# An antibody Fv against a methyltransferase DNA-binding domain

The target is the methylated-DNA-[protein]-cysteine S-methyltransferase DNA binding domain-containing protein from an Acidimicrobiaceae bacterium.

Target sequence: MAVVLNSLESGDVVTYGEVAEEAGYPQCARAVGNFLKRNPGFPWWRVVNSRGRLTPRHEAKQELLLRGEGVTVDHGHVVGMRPR

Starting Fv, numbered sequentially along each chain: VH: QVQLVQSGAEVKKPGASVKVSCKASGYTSPFYTIHWVRQAPGQGLEWMGTIRRPRGETNYAQKFQGRVSMTRDTSTSTVYMELSSLRYEDTAVYYCARFLHYDGGDDDPGSNEGFGYWGQGTLVTVSS VL: QSVLTQPASVSGSPGQSITISCTGTSSDVGNYNYVSWYQQHPGKAPKLMIYEVSKRPSGVSSRFSGSKSGNTASLTISGLQAEDEADYYCFSRAAEGVYVFGGGTKLTVL

Predicted starting complex, target first:
């Protein structure tokens, strides 16, 4: 998980499922969320759910960070997310 | 440790197209967001556009809209930049580059927006 | 798209300090704290010297520093050395997902 998260740059947005899949653990999206909760120093704001929904209880901060990276956020969701 | 390796020099005629590749060496699975930057002889750097991981979404500089296409091959971790309807002023070195990764610092907007990783460059010469 | 304005050339003697300016607008340099600076020697790819206005990547000499005031970012090189003779470019976000370089500055060490 760390290698995949460390590959993200400003303006990138990925889903929990995409991180899990790239890390070799498909269908383990919840493990990515748990990893981010337990491990500071990763770009947690660049990770959203499959519909683009922001992290509960952190929406305002995450939206600020994403908008500062040029990502469009509308009503708590990243715009333009497509299912993989 | 990531190195970006580009395809070799090309000579093209006006009106043709060129396709330059960029591959992250030493790593076979994840692909990176890649920016393309060109430099005409004796001139400055010019940002052309970006292709983003993981879905291949693109943003192009207005100057290149309609002439540039950036694509990727997920099986080889390779990104391509294609420039069509070539003109003499398109003679340039074309670089691929990527931003620095987040290093665990402050959670600031636009963290690490700086090209820390560059390909070796690909000279494209447009000549009749 | 606008090009960030840099002086075409600057010069200094070994040991001196010099400053290279990068002037944009309230929509780019003035709006974002994401200015970066690149050093380029002839025939080589650019090298990142400064990012996020004033941060140095690992391996870049502390002789290089950056700052910003209003719509103008500055690169300062102290203790000027012959190897610092190169072209220097600033870079900034210009809009969402859109970026721009400065026109470049040739630094000559006399």
């Amino acid at each position: 998980m760390a290698v995949v998260l460390n590959s993200l740059e400003s303006g990138d947005v990925v889903t929990y499922g995409e991180v899990a899949e790239e890390a070799g653990y498909p269908q383990c999206a919840r493990a990515v969320g748990n990893f981010l909760k337990r491990n500071p120093g990763f770009p947690w704001w660049r990770v959203v759910n499959s519909r683009g929904r922001l992290t509960p209880r952190h929406e305002a901060k995450q939206e600020l960070l994403l908008r500062g990276e040029g990502v469009t956020v509308d009503h708590g969701h990243v715009v333009g997310m497509r299912p993989r | 440790q990531v190195q970006l390796v580009q395809s070799g020099a090309e000579v093209k005629k006006p009106g043709a197209s060129v396709k330059v590749s960029c591959k992250a060496s030493g790593y076979t699975s994840p692909f990176y967001t890649i920016h393309w930057v060109r430099q005409a002889p004796g001139q400055g750097l010019e940002w052309m556009g970006t292709i983003r991981r993981p879905r291949g979404e693109t943003n192009y500089a207005q100057k290149f809209q309609g002439r540039v296409s950036m694509t990727r091959d997920t099986s080889t971790s390779t990104v391509y930049m294609e420039l069509s309807s070539l003109r003499y002023e398109d003679t340039a070195v074309y670089y691929c580059a990527r931003f620095l990764h987040y290093d665990g610092g402050d959670d600031d907007p636009g963290s690490n927006e700086g090209f820390g990783y560059w390909g070796q460059g690909t000279l494209v010469t447009v000549s009749s | 798209q606008s090009v960030l304005t840099q002086p075409a050339s600057v010069s200094g003697s070994p040991g001196q300090s010099i400053t290279i300016s990068c002037t944009g607008t309230s929509s780019d340099v003035g709006n974002y704290n994401y200015v970066s600076w690149y050093q380029q020697h002839p025939g080589k790819a650019p090298k990142l010297m400064i990012y996020e206005v004033s941060k140095r990547p690992s391996g870049v000499s502390s002789r290089f520093s950056g700052s910003k005031s209003g719509n103008t970012a500055s690169l300062t090189i102290s203790g000027l050395q012959a190897e610092d003779e190169a072209d220097y470019y600033c870079f900034s976000r210009a809009a969402e997902g859109v970026y721009v370089f400065g026109g470049g500055t040739k630094l000559t060490v006399l």

All the structures and binding effects described here are computed, and none has been measured at the bench.

## CDR-H3 and the surroundings of target E9

The first design carries heavy-chain G104L, at a CDR-H3 glycine that just grazes target G41. The predicted consequence for complex formation is a loss, so the starting Fv remains the current lead. The mutant has no reliable pose to inspect, but the loop may need glycine's flexibility here, or simply lack room for a side chain.

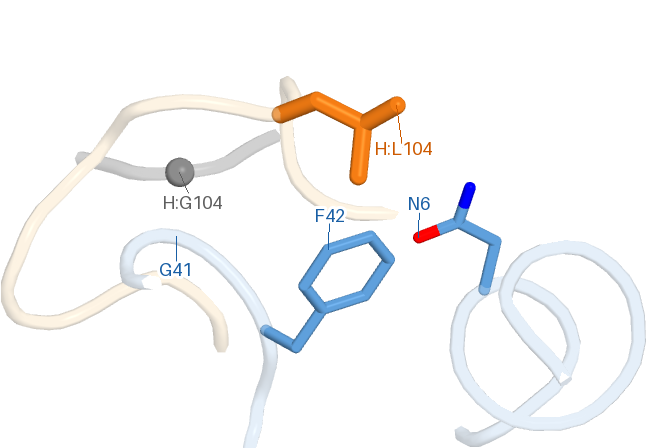
Heavy-chain G104L overlaid on the starting pose near target N6, G41 and F42, with the old side chain gray, the new one orange and the target's residues blue. Throughout, dashed lines are the polar contacts of just the one model drawn; a bond that most other predictions lack is treated as absent in the text.

Next is heavy-chain F99K. The phenylalanine lies against target E9 and also hydrogen-bonds to it through its backbone. The model says this mutation weakens the interface, and it cannot place the Fv with confidence. A lysine beside a glutamate looks attractive on paper, but the ring probably supplies a shaped surface that a flexible, charged side chain cannot replace.

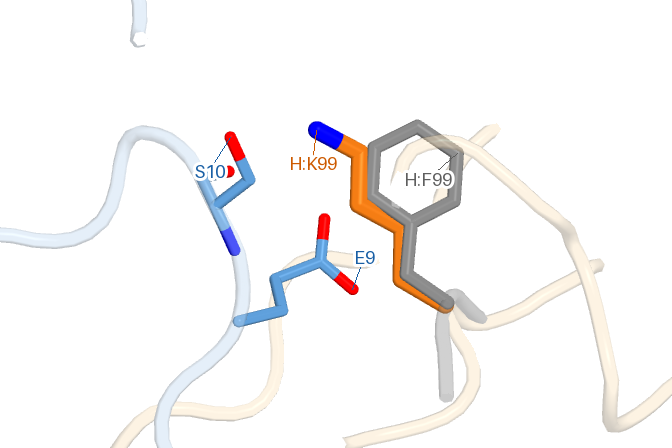
Heavy-chain F99K overlaid on the starting pose, with target E9 and S10.

Heavy-chain H35N changes a CDR-H1 histidine that hydrogen-bonds to the same target E9. Predicted binding worsens sharply, and no dependable pose emerges. Asparagine can make hydrogen bonds too, but it is shorter and may fail to reach the carboxylate.

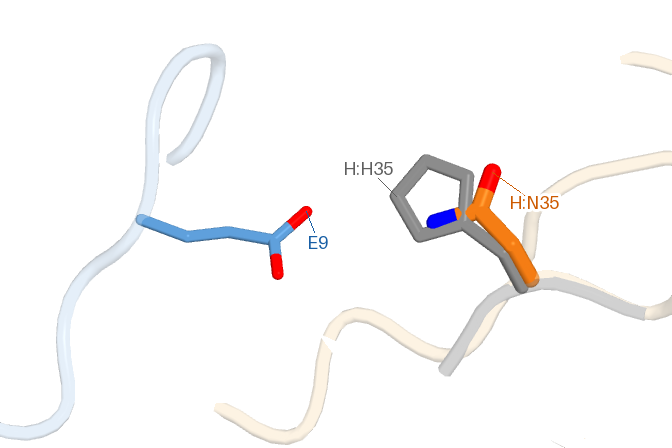
Heavy-chain H35N overlaid on the starting pose, with target E9.

## The CDR3 loops and the light-chain edge

This design pairs heavy-chain H101M with light-chain G97N. The histidine only brushes target N6 and L8, and the glycine has no lasting contact. After these mutations, the Fv is expected to hold the target more tightly, and the design becomes the current lead.

Heavy-chain M101 now rests on target S7, while light-chain N97 just reaches target G70. Heavy-chain S29 and F31 pick up target E22, and heavy-chain R53 bonds to the backbone of target S7. Some contacts go, including the bond from light-chain R93 to target G68. A pliable methionine may fit this surface better than histidine, but the gain cannot be assigned to either mutation alone.

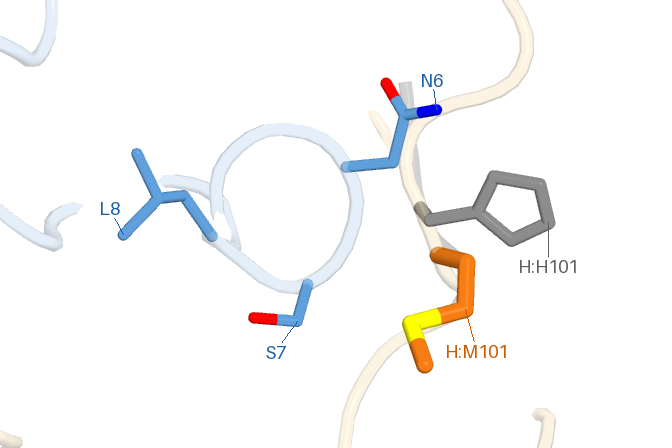
Heavy-chain H101M, with target N6, S7 and L8.

Further along CDR-H3 comes heavy-chain G110A/S111D. The glycine lightly touches target E69, and the serine skims target S10 and R46. The computed effect on complex formation is a large loss, with no trustworthy pose. Aspartate might pair with target R46, but it also adds negative charge near target E69, and alanine restricts the backbone. Either mutation could be responsible.

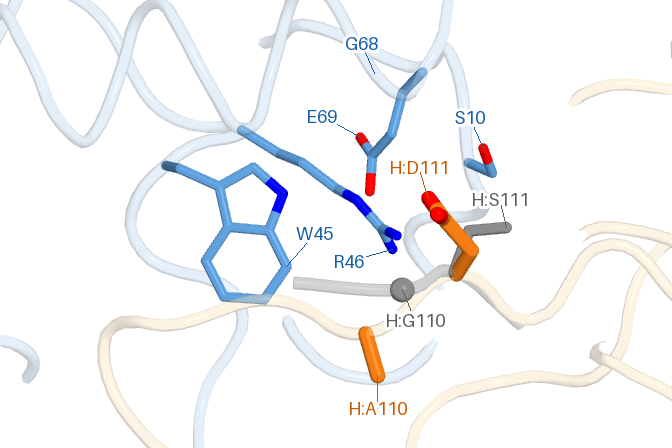
Heavy-chain G110A/S111D overlaid on the lead's pose, with target S10, W45, R46, G68 and E69.

Heavy-chain G105N replaces another glycine in marginal contact with target G41. The model says it strengthens the interface, and this design takes over as the current lead.

The asparagine itself makes no persistent contact. Elsewhere, heavy-chain Y32, M101 and Y102 settle against target S7, N6 and G41, respectively, while heavy-chain S29 lets go of target E22 and heavy-chain R53 loses its contacts with target D12 and the S7 backbone. The benefit may come through loop conformation, though the contacts alone do not explain it.

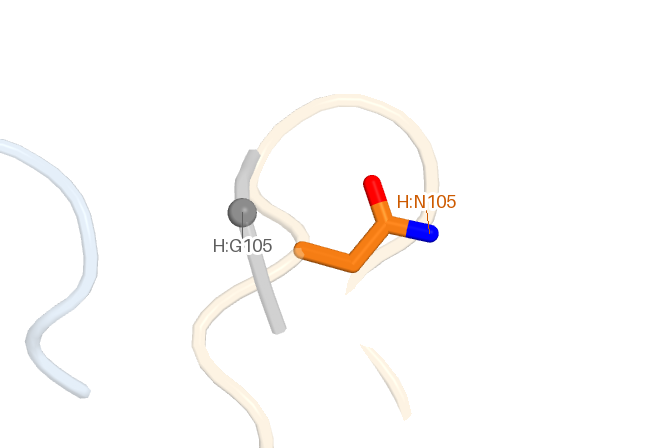
Heavy-chain G105N, with the earlier Fv overlaid on the new pose and no target residue close enough to draw.

One residue back, heavy-chain G104Y puts a ring on the glycine that grazes target G41. Predicted binding becomes much worse, and the pose is uncertain. Leucine and tyrosine have both cost something here, which suggests that this point in the loop does not accommodate bulk.

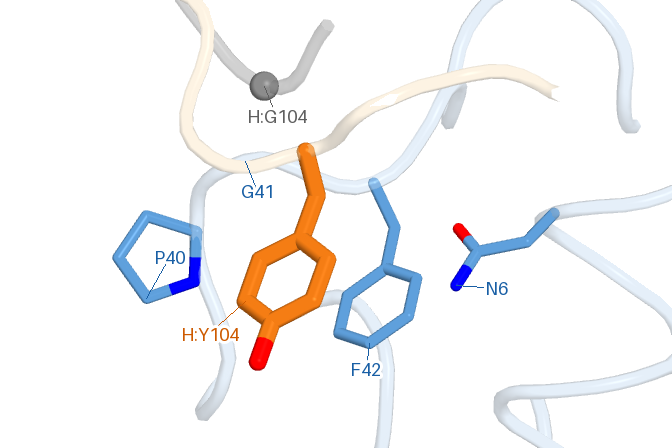
Heavy-chain G104Y, with target N6, P40, G41 and F42.

The next design combines heavy-chain F99Y with light-chain Y32W. The phenylalanine still sits on target E9 with its backbone hydrogen bond, and the tyrosine makes only glancing contact with target G68. The modelled Fv holds on far more loosely than the current lead and finds no convincing pose. Both mutations enlarge an aromatic side chain, so crowding is plausible at either site. The result fits a preference for phenylalanine at heavy-chain 99 without proving it.

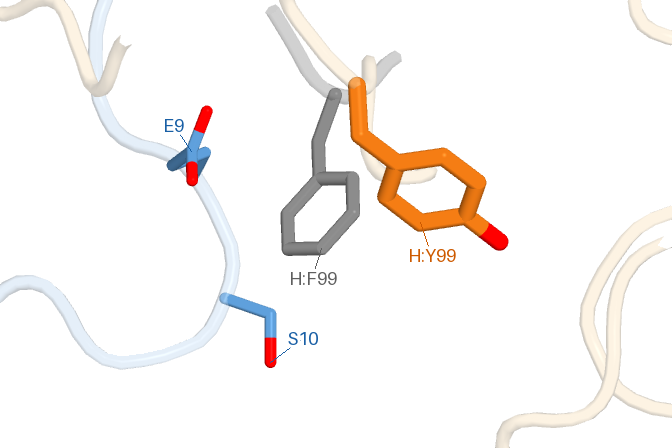
Heavy-chain F99Y overlaid on the lead's pose, with target E9 and S10.

## The heavy chain facing target S7, D12 and E22

Heavy-chain R53M alters a CDR-H2 arginine that hydrogen-bonds to target S7, leans on L8 and forms a salt bridge with E22. The prediction for complex formation is a heavy loss, leaving no well-defined pose. Methionine keeps much of the length but offers neither the charge nor the hydrogen-bond donors, which this acidic patch probably requires.

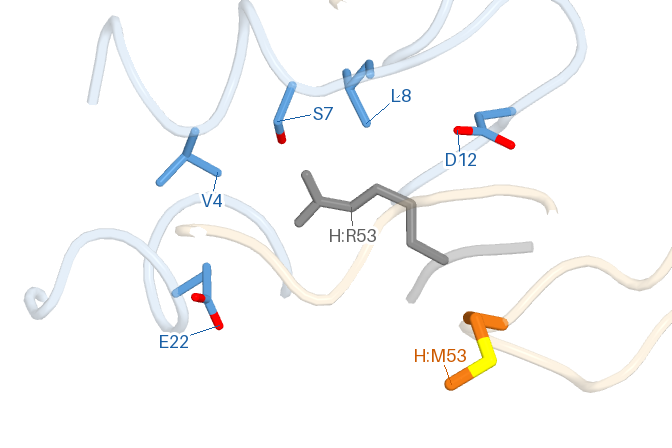
Heavy-chain R53M, with target V4, S7, L8, D12 and E22.

Heavy-chain T33S removes just a methyl group from a threonine that presses on target E9 and hydrogen-bonds to D12. The model says the interface is greatly weakened, and it gives no reliable placement. Since serine retains the hydroxyl, the likely loss is the methyl's packing, or the branching that holds the hydroxyl in position.

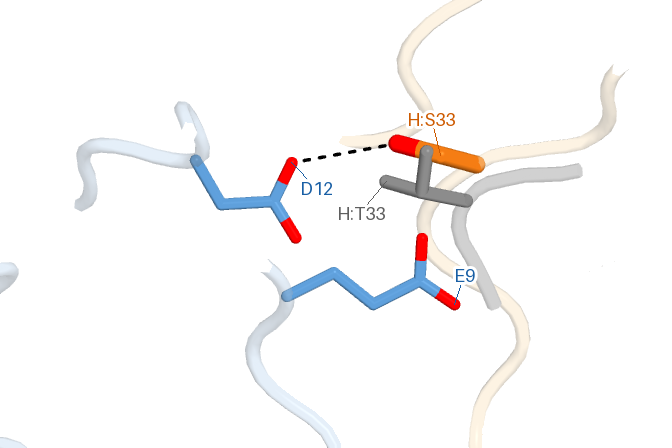
Heavy-chain T33S, with target E9 and D12.

At the base of CDR-H3 is heavy-chain R98F. In the current lead this arginine hydrogen-bonds to the backbone of target S7. Computed binding worsens severely, again without a dependable pose. Phenylalanine cannot donate a side-chain hydrogen bond, and because arginine here often braces the CDR-H3 loop, the cost may be partly structural.

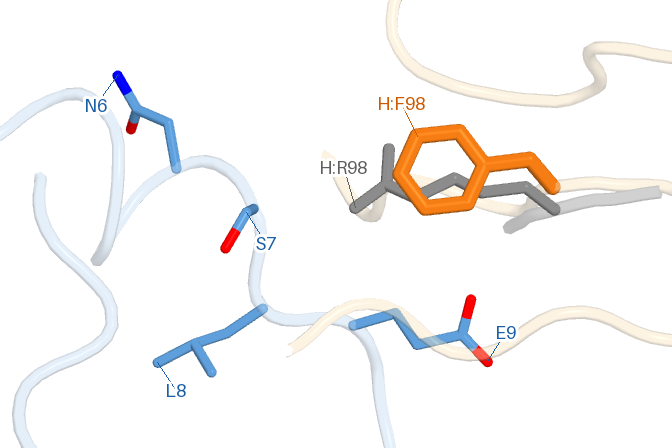
Heavy-chain R98F overlaid on the lead's pose, with target N6, S7, L8 and E9.

Heavy-chain F31Q changes a CDR-H1 phenylalanine that by now has no stable contact with the target. After this mutation, the Fv is predicted to grip much more tightly, and the design becomes the current lead.

The backbone of heavy-chain Q31 hydrogen-bonds to target S7 and E22, and neighbouring P30 comes to rest on target V3 and S7, although heavy-chain S111 loses a bond to target E69. Because the new bonds use the main chain, the likely explanation is that trading an idle ring for a polar side chain lets CDR-H1 sit closer to the target.

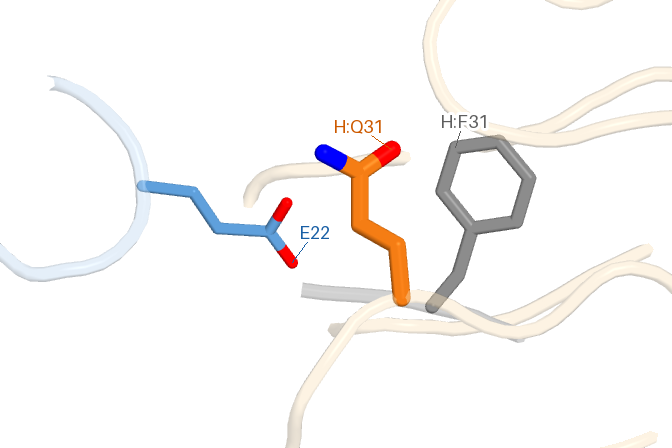
Heavy-chain F31Q, with target E22.

## CDR-H2 and the flanks of the site

Heavy-chain R55S/D106L changes both sides of the site at once. The arginine forms a salt bridge with target E18, bonds to the V13 backbone and lies against M81, while the aspartate bonds to the backbone of target G41. The predicted result for complex formation is a loss.

Heavy-chain S55 has no lasting contact, and L106 lies against target P40. That nonpolar contact apparently does not repay the polar ones given up, though the two mutations' shares cannot be separated.

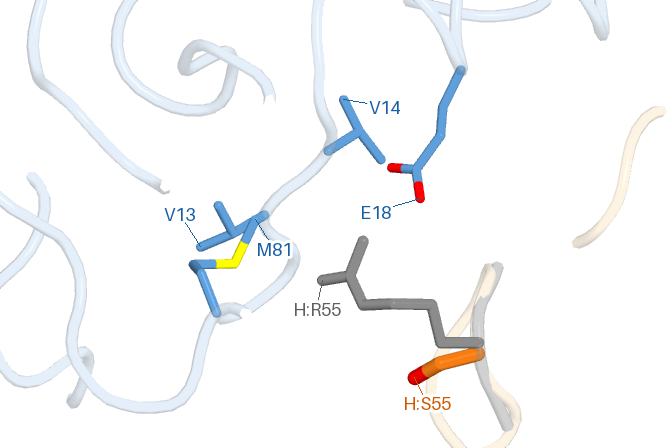
Heavy-chain R55S, with target V13, V14, E18 and M81.

Heavy-chain P54N comes together with light-chain Y34Q. The proline sits on target V14 and E18, and the tyrosine rests on target G68 and bonds to its backbone. The model says the pair strengthens the interface, making this design the current lead.

Heavy-chain N54 keeps only the contact with target E18, and light-chain Q34 has no steady partner. However, light-chain Y32 now lies against target R67 and G68, and light-chain R93 moves its bond from the backbone of target E69 to that of G68. Heavy-chain Q31 loses its bond to target S7. Both mutated residues touch less than before, so the gain may come from their neighbours resettling, with neither mutation isolated as the cause.

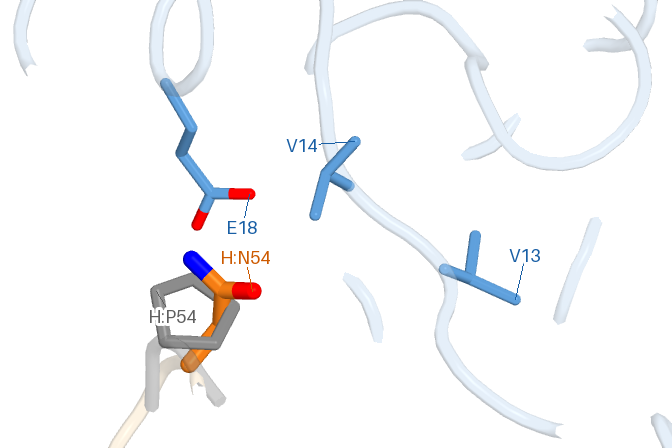
Heavy-chain P54N, with target V13, V14 and E18.

Heavy-chain Y102T replaces a CDR-H3 tyrosine spread across target G41, F42, P43 and W45. Predicted binding worsens greatly.

Threonine reaches only target P43 and W45. Heavy-chain D106 and P109 lose their hold on target G41 and W45, respectively, and heavy-chain Q31 loses its bond to target E22, which heavy-chain N54 picks up. The broad ring probably both covers this largely nonpolar patch and keeps the surrounding loop seated.

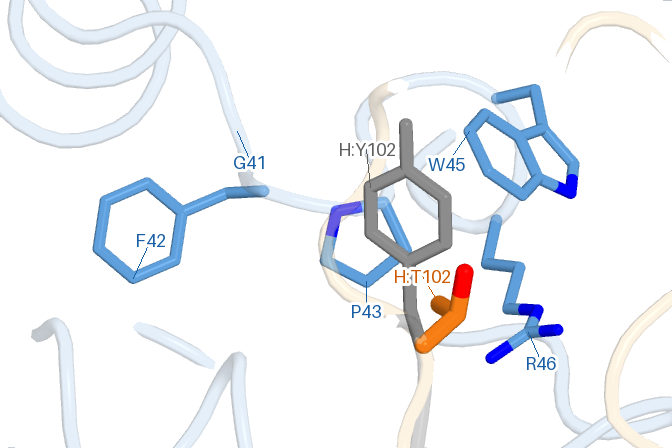
Heavy-chain Y102T, with target G41, F42, P43, W45 and R46.

Heavy-chain R53L/N54W returns to CDR-H2. The arginine bonds to target S7, rests on L8 and D12 and pairs with E22, while the asparagine touches target E18. With these mutations, the Fv is expected to hold on far more loosely than the current lead.

Leucine keeps the packing on target L8 and D12 but neither polar interaction, and tryptophan spreads over target V4, V14, E18, V19 and E22. Heavy-chain Q31 loses its bond to target E22. Light-chain Y32 leaves target R67 and G68, while light-chain Q34 and R93 gain bonds to the target backbone. As with R53M, the missing arginine is a likely cause, although the tryptophan may contribute despite all the surface it covers.

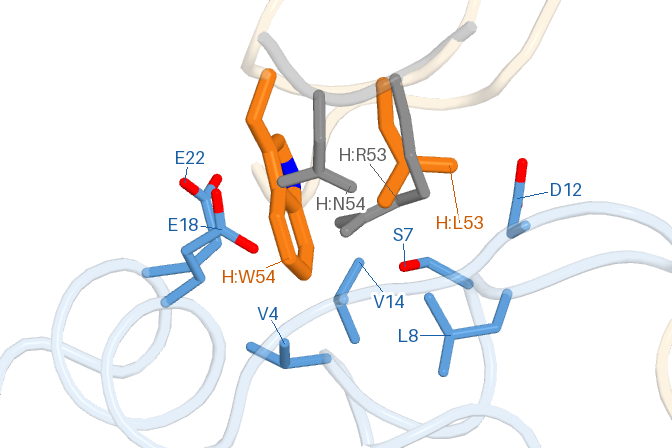
Heavy-chain R53L/N54W, with target V4, S7, L8, D12, V14, E18 and E22.

## The interface as a whole

The best design overall carries heavy-chain F31Q/P54N/H101M/G105N and light-chain Y34Q/G97N. It has a confidently modelled interface and is predicted to bind far better than the starting Fv.

Final Fv: VH: QVQLVQSGAEVKKPGASVKVSCKASGYTSPQYTIHWVRQAPGQGLEWMGTIRRNRGETNYAQKFQGRVSMTRDTSTSTVYMELSSLRYEDTAVYYCARFLMYDGNDDDPGSNEGFGYWGQGTLVTVSS VL: QSVLTQPASVSGSPGQSITISCTGTSSDVGNYNQVSWYQQHPGKAPKLMIYEVSKRPSGVSSRFSGSKSGNTASLTISGLQAEDEADYYCFSRAAENVYVFGGGTKLTVL

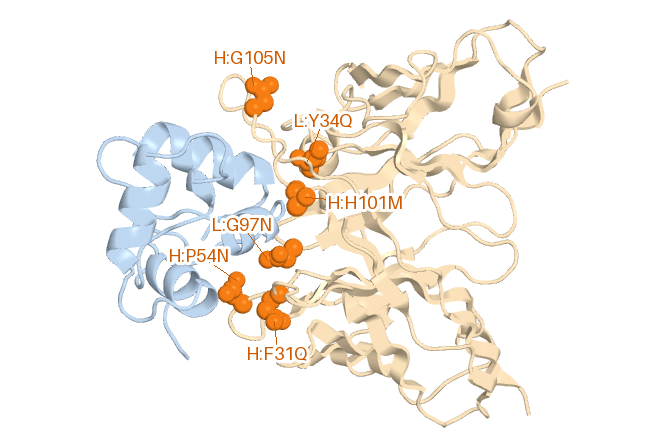
The whole final complex, with the target pale blue, the Fv pale orange and the side chains that differ from the start as orange spheres.

The predictions favor a precise fit around target E9 and D12, with a branched hydroxyl at heavy-chain T33, a hydrogen-bonding ring at H35 and a nonpolar ring at F99. They also favor arginines along this acidic face: heavy-chain R53 for target E22, R98 for the target S7 backbone and, less certainly, R55 for target E18. Heavy-chain R52 pairs with target E9 and D12, though it was never varied. The target patch from G41 to W45 appears to want a broad aromatic such as heavy-chain Y102.

The predicted gains come mostly at loosely engaged positions, most clearly with polar side chains at heavy-chain 31 and 105. The models argue against bulk at heavy-chain 104, the G110A/S111D pair in the same loop, trimming the residues around target E9, and trading charged contacts for more hydrophobic surface.